The target was a cytoplasmic protein from Labrys, or possibly one domain of it.

Target sequence: MRTTLVAWAVQPVSSRGEVANHGLRHEDAKMAYSREMLERAHRQTTNHRQELEKSASCGCFYCCQTFTVAKIEEWIDDEEGTALCPYCGIDSLIGSASGYPVNDREFLQAMHKLWFE

Starting minibinder sequence: GLEELERVLEGASEDVRRAVRDMVDASRRGDRKEQHRLHFENYQSSEEFRARSAAILRALKRNGLKPPPRNV

In silico complex, binder last:
């Protein structure tokens, strides 16, 4: 059982009912990951050097690969540093220290669908 | 903003310059899928592009030419 994912899965079906769906994509709200959670997760893709350095692993949601932080070779020199995926070069990495399920292929695929399709 | 990109591209091959120009053109017409596709393909096929990619992305972001993915 995924304890962290259970918390994330509960958010899109709040006790307020259809608020999160407003008639749009309410069948999609049965997916494992809510749109709101995927939108919040995107915020962890920039200025995240400290978080990545604490992470046991990270995932790229453009190419959907998971790897260790040691594989990261390139950083954008912005405020706190933004990593580029070593395989696809896109700034789409999230580290495991964020608490998001970066090792779950379904999570990465949902992020890919939301942000790149 | 293109002056920063020109500095980043100083000494770059015409192939890399063309790739970045196409990415800028895609950004300006709002075609973010094409911009990401161009980035991905050039990163795979060009060592020179890969070596410059962090500086290119930084310049694009600082000049508003790398929009966030959809729904932001």
């Amino acid at each position: 059982m995924r304890t962290t994912l259970v918390a994330w899965a509960v958010q899109p079906v709040s006790s307020r009912g259809e608020v999160a769906n407003h008639g749009l994509r309410h069948e999609d709200a049965k997916m494992a990951y809510s749109r709101e959670m995927l939108e919040r997760a995107h915020r962890q893709t920039t200025n995240h050097r400290q978080e990545l350095e604490k992470s046991a692993s990270c995932g790229c949601f453009y190419c959907c690969q998971t790897f260790t932080v040691a594989k990261i070779e390139e950083w954008i020199d912005d405020e706190e540093g933004t990593a580029l995926c070593p395989y696809c070069g896109i700034d789409s990495l999230i580290g495991s220290a964020s608490g998001y399920p970066v090792n779950d292929r379904e999570f990465l695929q949902a992020m890919h669908k939301l942000w790149f399709e | 903003g293109l002056e920063e990109l020109e500095r980043v591209l100083e000494g770059a091959s015409e192939d890399v310059r063309r790739a970045v120009r196409d990415m800028v053109d895609a950004s300006r017409r709002g075609d973010r899928k094409e911009q990401h596709r161009l980035h991905f393909e050039n990163y795979q096929s060009s060592e020179e592009f890969r070596a410059r990619s962090a500086a290119i992305l930084r310049a694009l972001k600082r000049n508003g030419l790398k929009p966030p993915p959809r729904n932001v």

Every structure here, and every gain or loss in binding, was a computational estimate rather than a measurement.

## Variant 1: Y43P

Once Y43P was in the sequence, predicted affinity was much lower than for the starting design, which served as the baseline. Tyr43, in the binder's third helix, had lain against the target's loop residues Tyr87, Cys88 and Gly89. With proline, the complex could not be modelled reliably. Proline lacks both the broad ring and the backbone NH that a helix needs, so it may have cost contact and structure together. It was not kept.

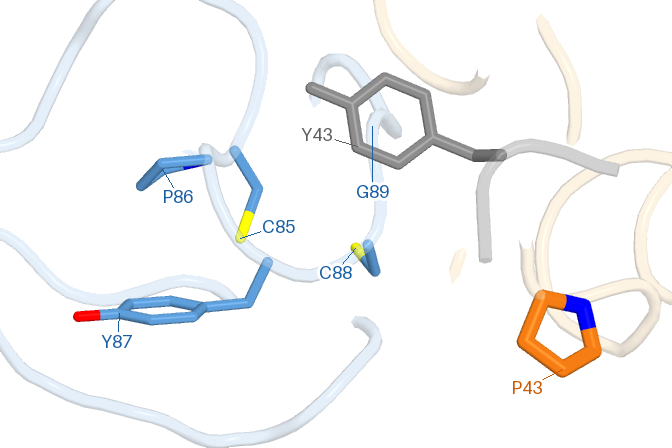
Y43P overlaid on the earlier pose near target residues Cys85 to Gly89, with the old side chain gray, the new one orange and the target's residues blue. Throughout, dashed lines are the polar contacts of just the one model drawn; the description keeps to bonds found in a majority of the models.

## Variant 2: H39W and Y43M

H39W with Y43M probably impaired binding severely, according to the prediction. The binder's His39, a helical turn from Tyr43, had hydrogen-bonded to the backbone of target Gly89 and rested against Ile90. The variant had no dependable placement and was dropped. Tryptophan may have been too bulky, or methionine a poor stand-in for a flat ring, but their effects could not be separated.

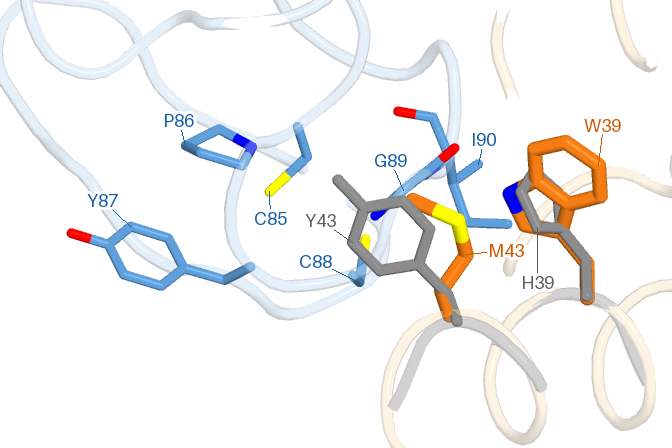
H39W and Y43M overlaid on the earlier pose, beside target residues Cys85 to Ile90.

## Variant 3: R32F and H39A

Predicted consequence of R32F and H39A: weakened binding. In helix 3, Arg32 had only grazed target Trp115, and Phe32 found no lasting contact. Ala39 could not make the hydrogen bond to target Gly89 and scarcely reached Ile90. Elsewhere, the binder's Pro69 left Trp115, while its Lys61 gained a salt bridge to target Asp78. Losing the histidine was a plausible cause, though not an isolated one. The baseline stood.

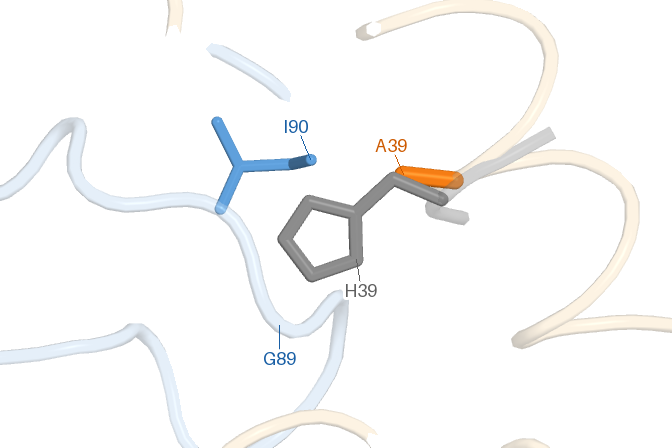
H39A with target Gly89 and Ile90.

## Variant 4: K33R and A54M

With K33R and A54M in place, computed affinity fell sharply. Lys33 in helix 3 had brushed target Phe116, and Ala54 in helix 4 had sat at the edge of target Glu74, Trp75, Ile76 and Leu84. No trustworthy complex emerged, and neither replacement was kept. Such light contacts explained little, although a small residue near so many neighbours may have had no room to grow.

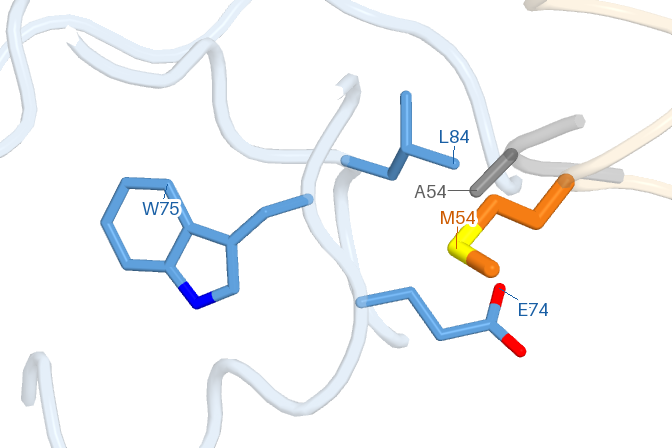
A54M with target Glu74, Trp75 and Leu84.

## Variant 5: H39Y

H39Y was predicted to impair binding greatly, and it was discarded. The binding arrangement became uncertain, and this time the replacement at 39 was solely responsible. Tyrosine is aromatic and can donate a hydrogen bond, but its donor lies farther out than histidine's. Reaching the backbone of target Gly89 while fitting against Ile90 seemed to require the shorter ring.

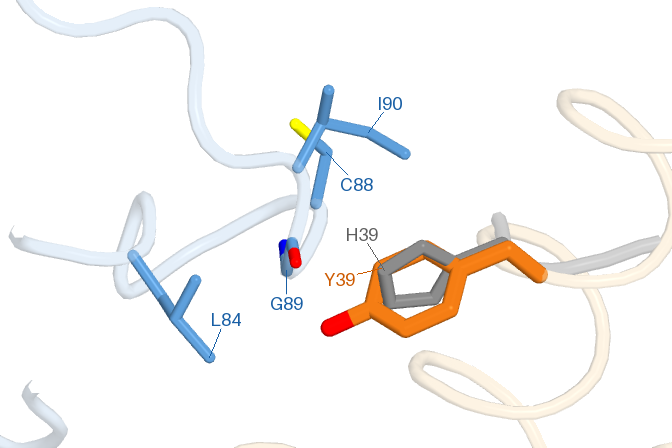
H39Y overlaid on the earlier pose, near target Leu84, Cys88, Gly89 and Ile90.

## Variant 6: R32Y and R37W

Modelled consequence of R32Y and R37W: greatly weakened binding. These helix 3 arginines had made only glancing contact, Arg32 with target Trp115 and Arg37 with target Tyr62. Aromatic rings near aromatic partners can stack well, yet this variant had no credible docked position. The old contacts did not account for so large a loss, and the baseline was unchanged.

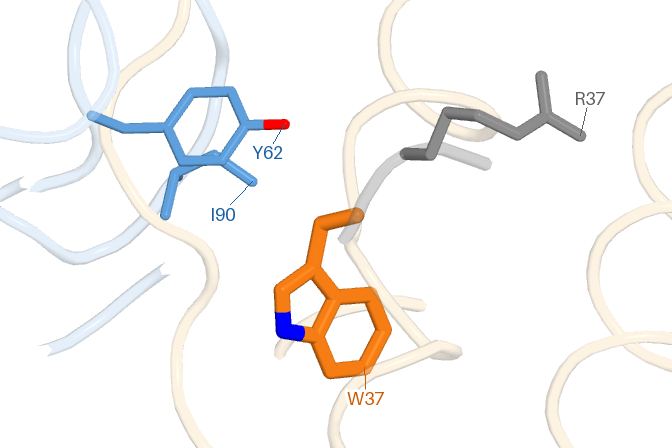
R37W overlaid on the earlier pose, near target Tyr62 and Ile90.

## Variant 7: P68Y

Once P68Y was introduced, predicted affinity was higher. Pro68, in the loop at the binder's C-terminal end, had made no consistent contact. Tyr68 nestled against the target's helical residues His42, Trp115 and Phe116 and hydrogen-bonded to Asp91, while the binder's Pro69 gave up its contact with His42. Tyrosine likely suited the site because it offered a ring to the aromatic cluster and a hydroxyl to the nearby acid. This variant became the baseline.

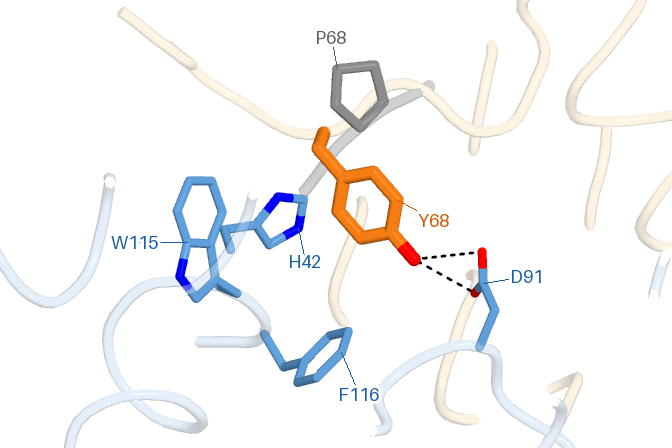
P68Y with target His42, Asp91, Trp115 and Phe116.

## Variant 8: R32K and A54Y

R32K together with A54Y was expected to harm binding badly. In the new baseline, Arg32 had hydrogen-bonded to the backbone of target Trp115, a link that lysine did not keep. Tyr54 pressed against target Ile76 and Leu84, but the binder's Leu57 and Arg58 both lost Ile76, and Leu57 also lost contact with Asp91. The large ring may have gained its contacts by displacing its neighbours. The pair was set aside.

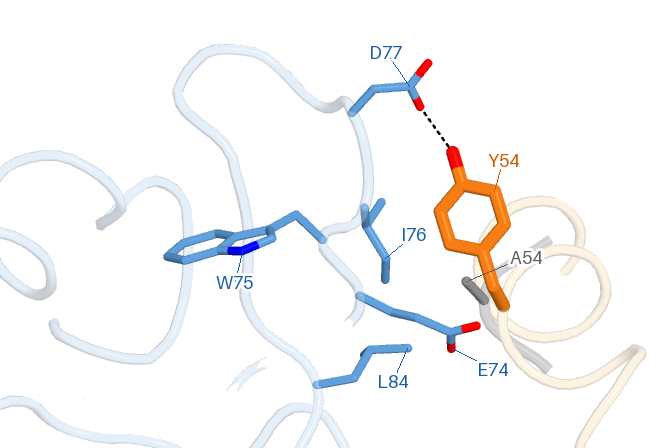
A54Y with target Glu74 to Asp77 and Leu84.

## Variant 9: Q44D and K66L

Computed consequence of Q44D and K66L: far weaker binding. Gln44 in helix 3 had hydrogen-bonded to the backbone of target Tyr87, and Lys66 in the terminal loop had formed a salt bridge with target Asp91. Aspartate is shorter than glutamine and lacks its amide donor, and leucine has no charge. Either change could have contributed to the failure to find a reliable complex, and neither was retained.

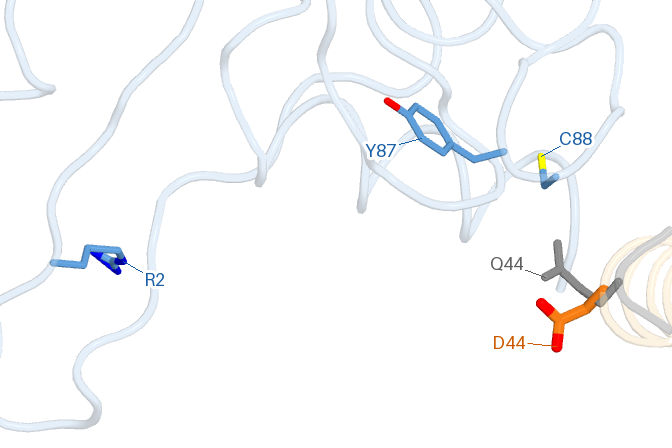
Q44D with target Arg2, Tyr87 and Cys88.

## Variant 10: K66L and N71A

With K66L and N71A in the sequence, modelled affinity was much lower. Leu66 merely skimmed target Ile76 and Asp91, without the salt bridge, and Ala71 lost the contact that the binder's Asn71 had made with target Trp115. The binder's Leu57 traded Asp91 for Leu84. Both replacements thus loosened the terminal loop's hold, and they may have shared the blame. The baseline stayed as it was.

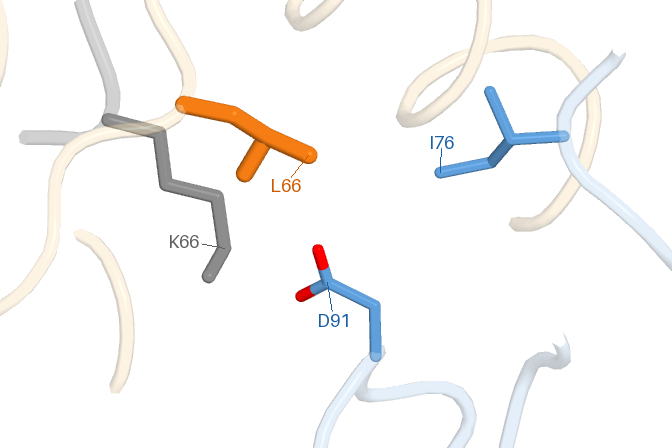
K66L with target Ile76 and Asp91.

## Variant 11: V8A and K66R

V8A with K66R probably improved binding, by the computed estimate. Position 8, in helix 1, made no sustained target contact with either side chain. Arg66 preserved the salt bridge to target Asp91, and its broad guanidinium group may have engaged the carboxylate better than lysine had. The binder's Leu57 moved from Asp91 to Leu84, and its Tyr43 let go of Tyr87. Neither replacement was tested alone, and both entered the baseline.

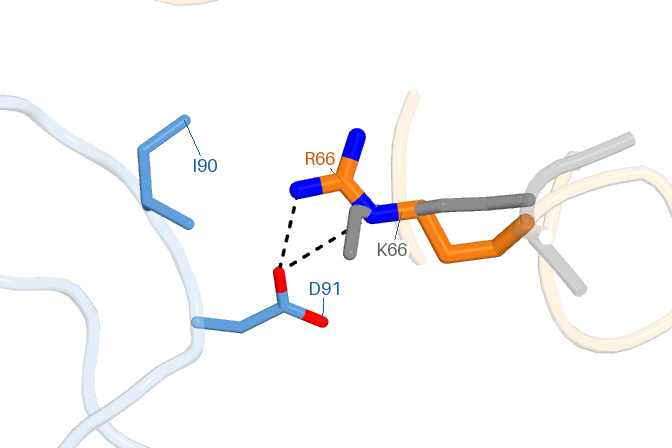
K66R with target Ile90 and Asp91.

## Variant 12: H39G and S53G

Predicted consequence of H39G and S53G: severely weakened binding, with no well-defined complex. Gly39 had no side chain to offer target Gly89 or Ile90, while Ser53 in helix 4 had only brushed target Leu84. Glycine also makes helices more flexible, so the pair may have unsettled both contacting helices. Neither was carried forward.

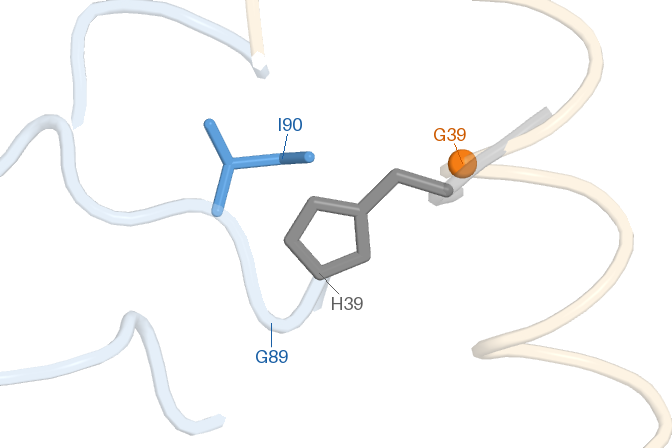
H39G overlaid on the earlier pose, beside target Gly89 and Ile90.

## Variant 13: R58N and R66N

Once R58N and R66N were made, expected affinity was far lower. Arg58 in helix 4 had lain along target Ile76 and Asp77, but Asn58 reached only Ile76. Asn66 lost the bridge to target Asp91. The binder's Arg62 gained a hydrogen bond to the Asp77 backbone, while its Arg32 and His36 lost Trp115 and Ile90, respectively. Short, neutral side chains seemed ill suited to this acidic surface, and the pair was rejected.

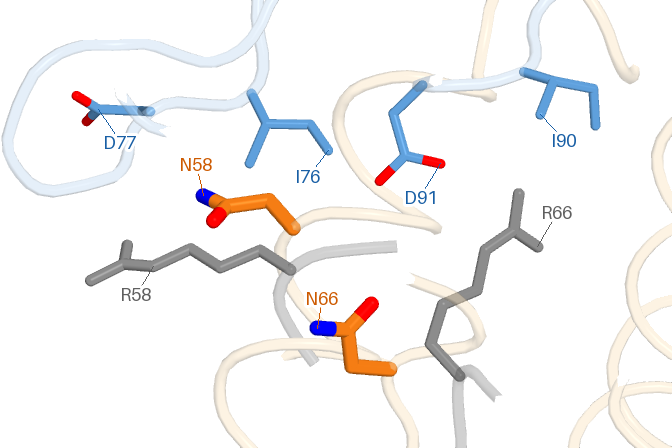
R58N and R66N with target Ile76, Asp77, Ile90 and Asp91.

## Variant 14: R37V

R37V was computed to impair binding greatly, leaving the binder's position in doubt. Arg37 had hardly touched target Tyr62, so the contacts did not explain the result. Since the earlier variant containing R37W had also fared badly, the arginine may have supported the binder's own structure or charge balance. It remained in the baseline.

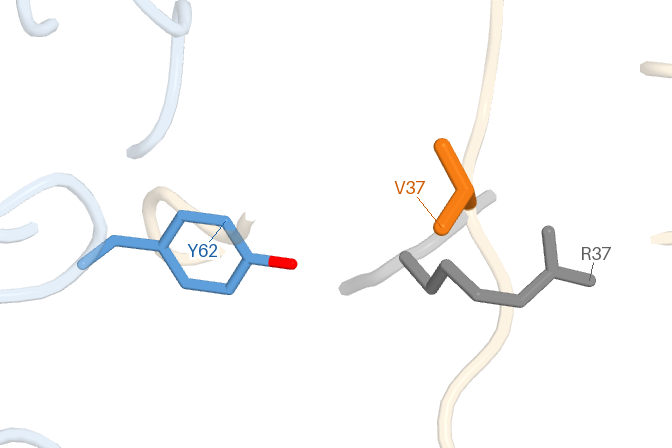
R37V overlaid on the earlier pose, near target Tyr62.

## Variant 15: L57K and K61E

Modelled consequence of L57K and K61E: much weaker binding. In helix 4, Leu57 had covered target Ile76 and Leu84, and Lys61 had leaned on Ile76 while pairing with Asp91. The replacements put a positive charge at a hydrophobic patch and a negative one near an acid. Either mismatch might explain why no convincing complex formed, and both were dropped.

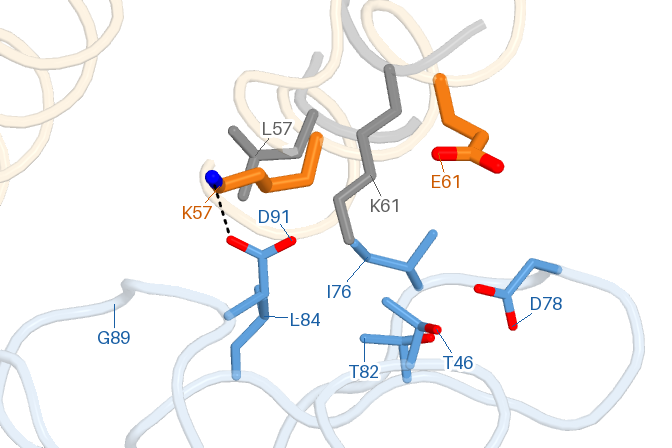
L57K and K61E with target residues including Ile76, Asp78, Leu84 and Asp91.

## Variant 16: R50K and R66E

With R50K and R66E present, predicted affinity dropped steeply. Arg50 in helix 4 had grazed target Glu74, and Lys50 held no contact. Glu66 lost the salt bridge to target Asp91, which would be expected to repel it. The binder's His36 also left Ile90, and new contacts from its Lys33 to Glu117 and its Tyr43 to Tyr87 did not compensate. The charge reversal was the likelier culprit, though neither change was kept.

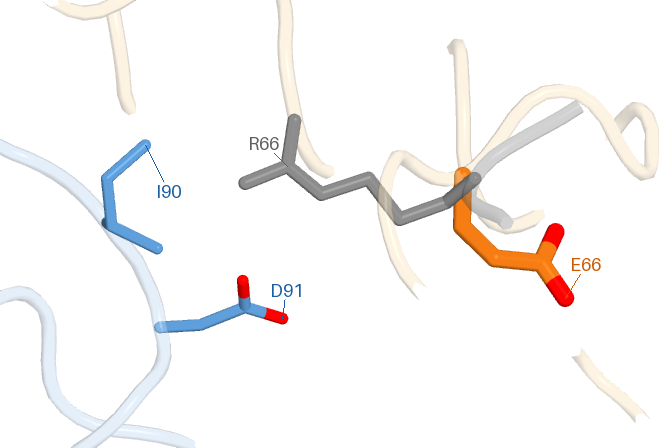
R66E with target Ile90 and Asp91.

## Variant 17: L57F

L57F probably damaged binding heavily, judging by the model. Leu57 had fitted against target Ile76 and Leu84, whereas Phe57 met Gly89 and Ile90 in a shifted complex. The binder's Arg32 lost its hydrogen bond to Trp115, and its His36 lost Ile90. Hydrophobicity alone was apparently not enough here, as the rigid ring seemed not to fit where leucine had. Leucine was retained.

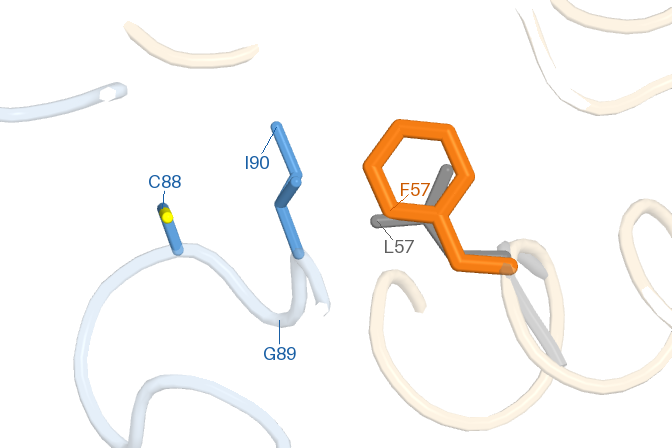
L57F with target Cys88, Gly89 and Ile90, the old binder overlaid on the new pose.

## Variant 18: R66A

Computed consequence of R66A: greatly weakened binding. Alanine lost the salt bridge to target Asp91, and the binder's Arg32 and His36 again parted from Trp115 and Ile90. Added contacts from its His39 to Gly89 and its Tyr43 to Tyr87 did not make up for this. Made alone, this replacement showed that the arginine mattered, and it agreed with the leucine, asparagine and glutamate variants in suggesting a need for positive charge. Arg66 stayed.

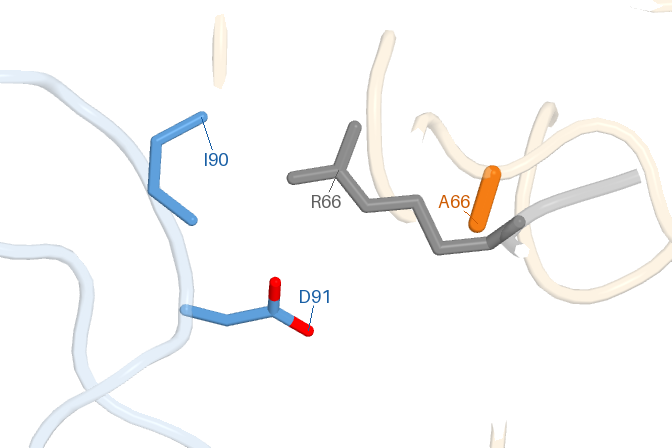
R66A with target Ile90 and Asp91.

## Variant 19: L38I and F40V

Once L38I and F40V were in the sequence, predicted affinity was higher. Position 38 in helix 3 had no regular target contact before or after. Val40 kept the contacts that Phe40 had made with target Tyr62 and Cys88, and added Ile90. The binder's Lys33 reached Glu117, although its Arg32 lost the hydrogen bond to Trp115. The smaller valine may have let the helix sit more snugly, but an indirect effect of Ile38 could not be excluded. Both were kept.

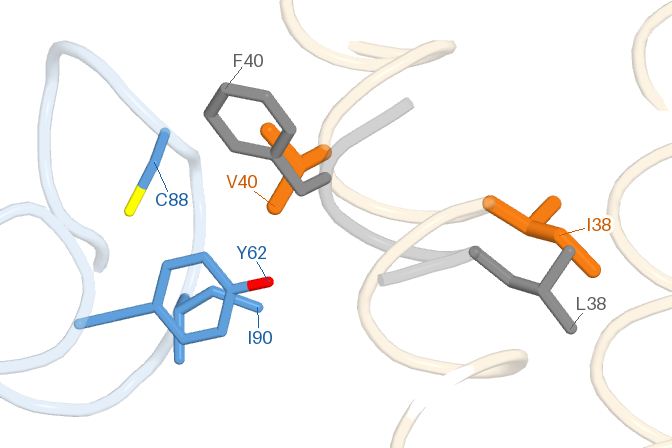
F40V and L38I with target Tyr62, Cys88 and Ile90.

## What the predictions favored

The best design carried V8A, L38I, F40V, K66R and P68Y. It was predicted to bind far better than the starting design, with a confidently modelled interface.

Final sequence: GLEELERALEGASEDVRRAVRDMVDASRRGDRKEQHRIHVENYQSSEEFRARSAAILRALKRNGLRPYPRNV

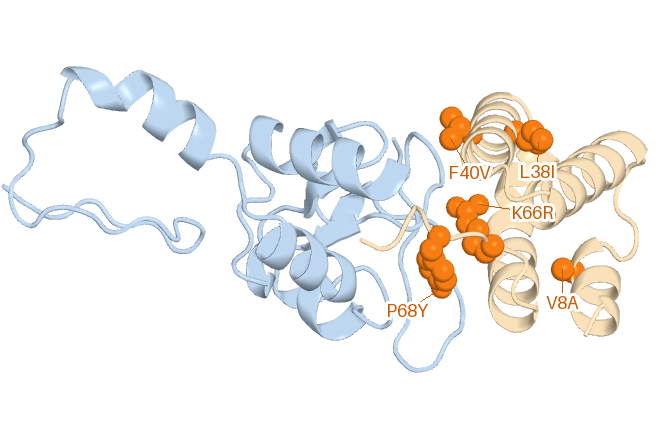
The whole final complex, with the target pale blue, the binder pale orange and the side chains that differ from the start shown as orange spheres.

The predictions favored a helix 3 fitted closely to the target's loop from Tyr87 to Ile90. His39 and Gln44 supplied hydrogen bonds to its backbone, Tyr43 covered Cys88 and Gly89, and a compact hydrophobic residue at 40 met Tyr62, Cys88 and Ile90. His36 lay against target Tyr62 and Phe116, and Lys33 against Glu117.

On helix 4, they favored leucine at 57 against target Ile76 and Leu84, and a long arginine at 58 along Ile76 and Asp77, with Arg50 hydrogen-bonding to the Pro86 backbone. Target Asp91 called for positive partners, supplied by Lys61 and Arg66. In the terminal loop, tyrosine at 68 was favored when introduced beside the target's aromatic cluster, although in the final model it was Pro69 that held steady contact with Trp115 and Phe116.

The predictions argued against proline at 43, an aromatic ring at 57, replacing His39 or Arg37, and removing or reversing the positive charge facing Asp91. Larger residues at 54 also looked unfavorable, though they were tried only alongside other replacements.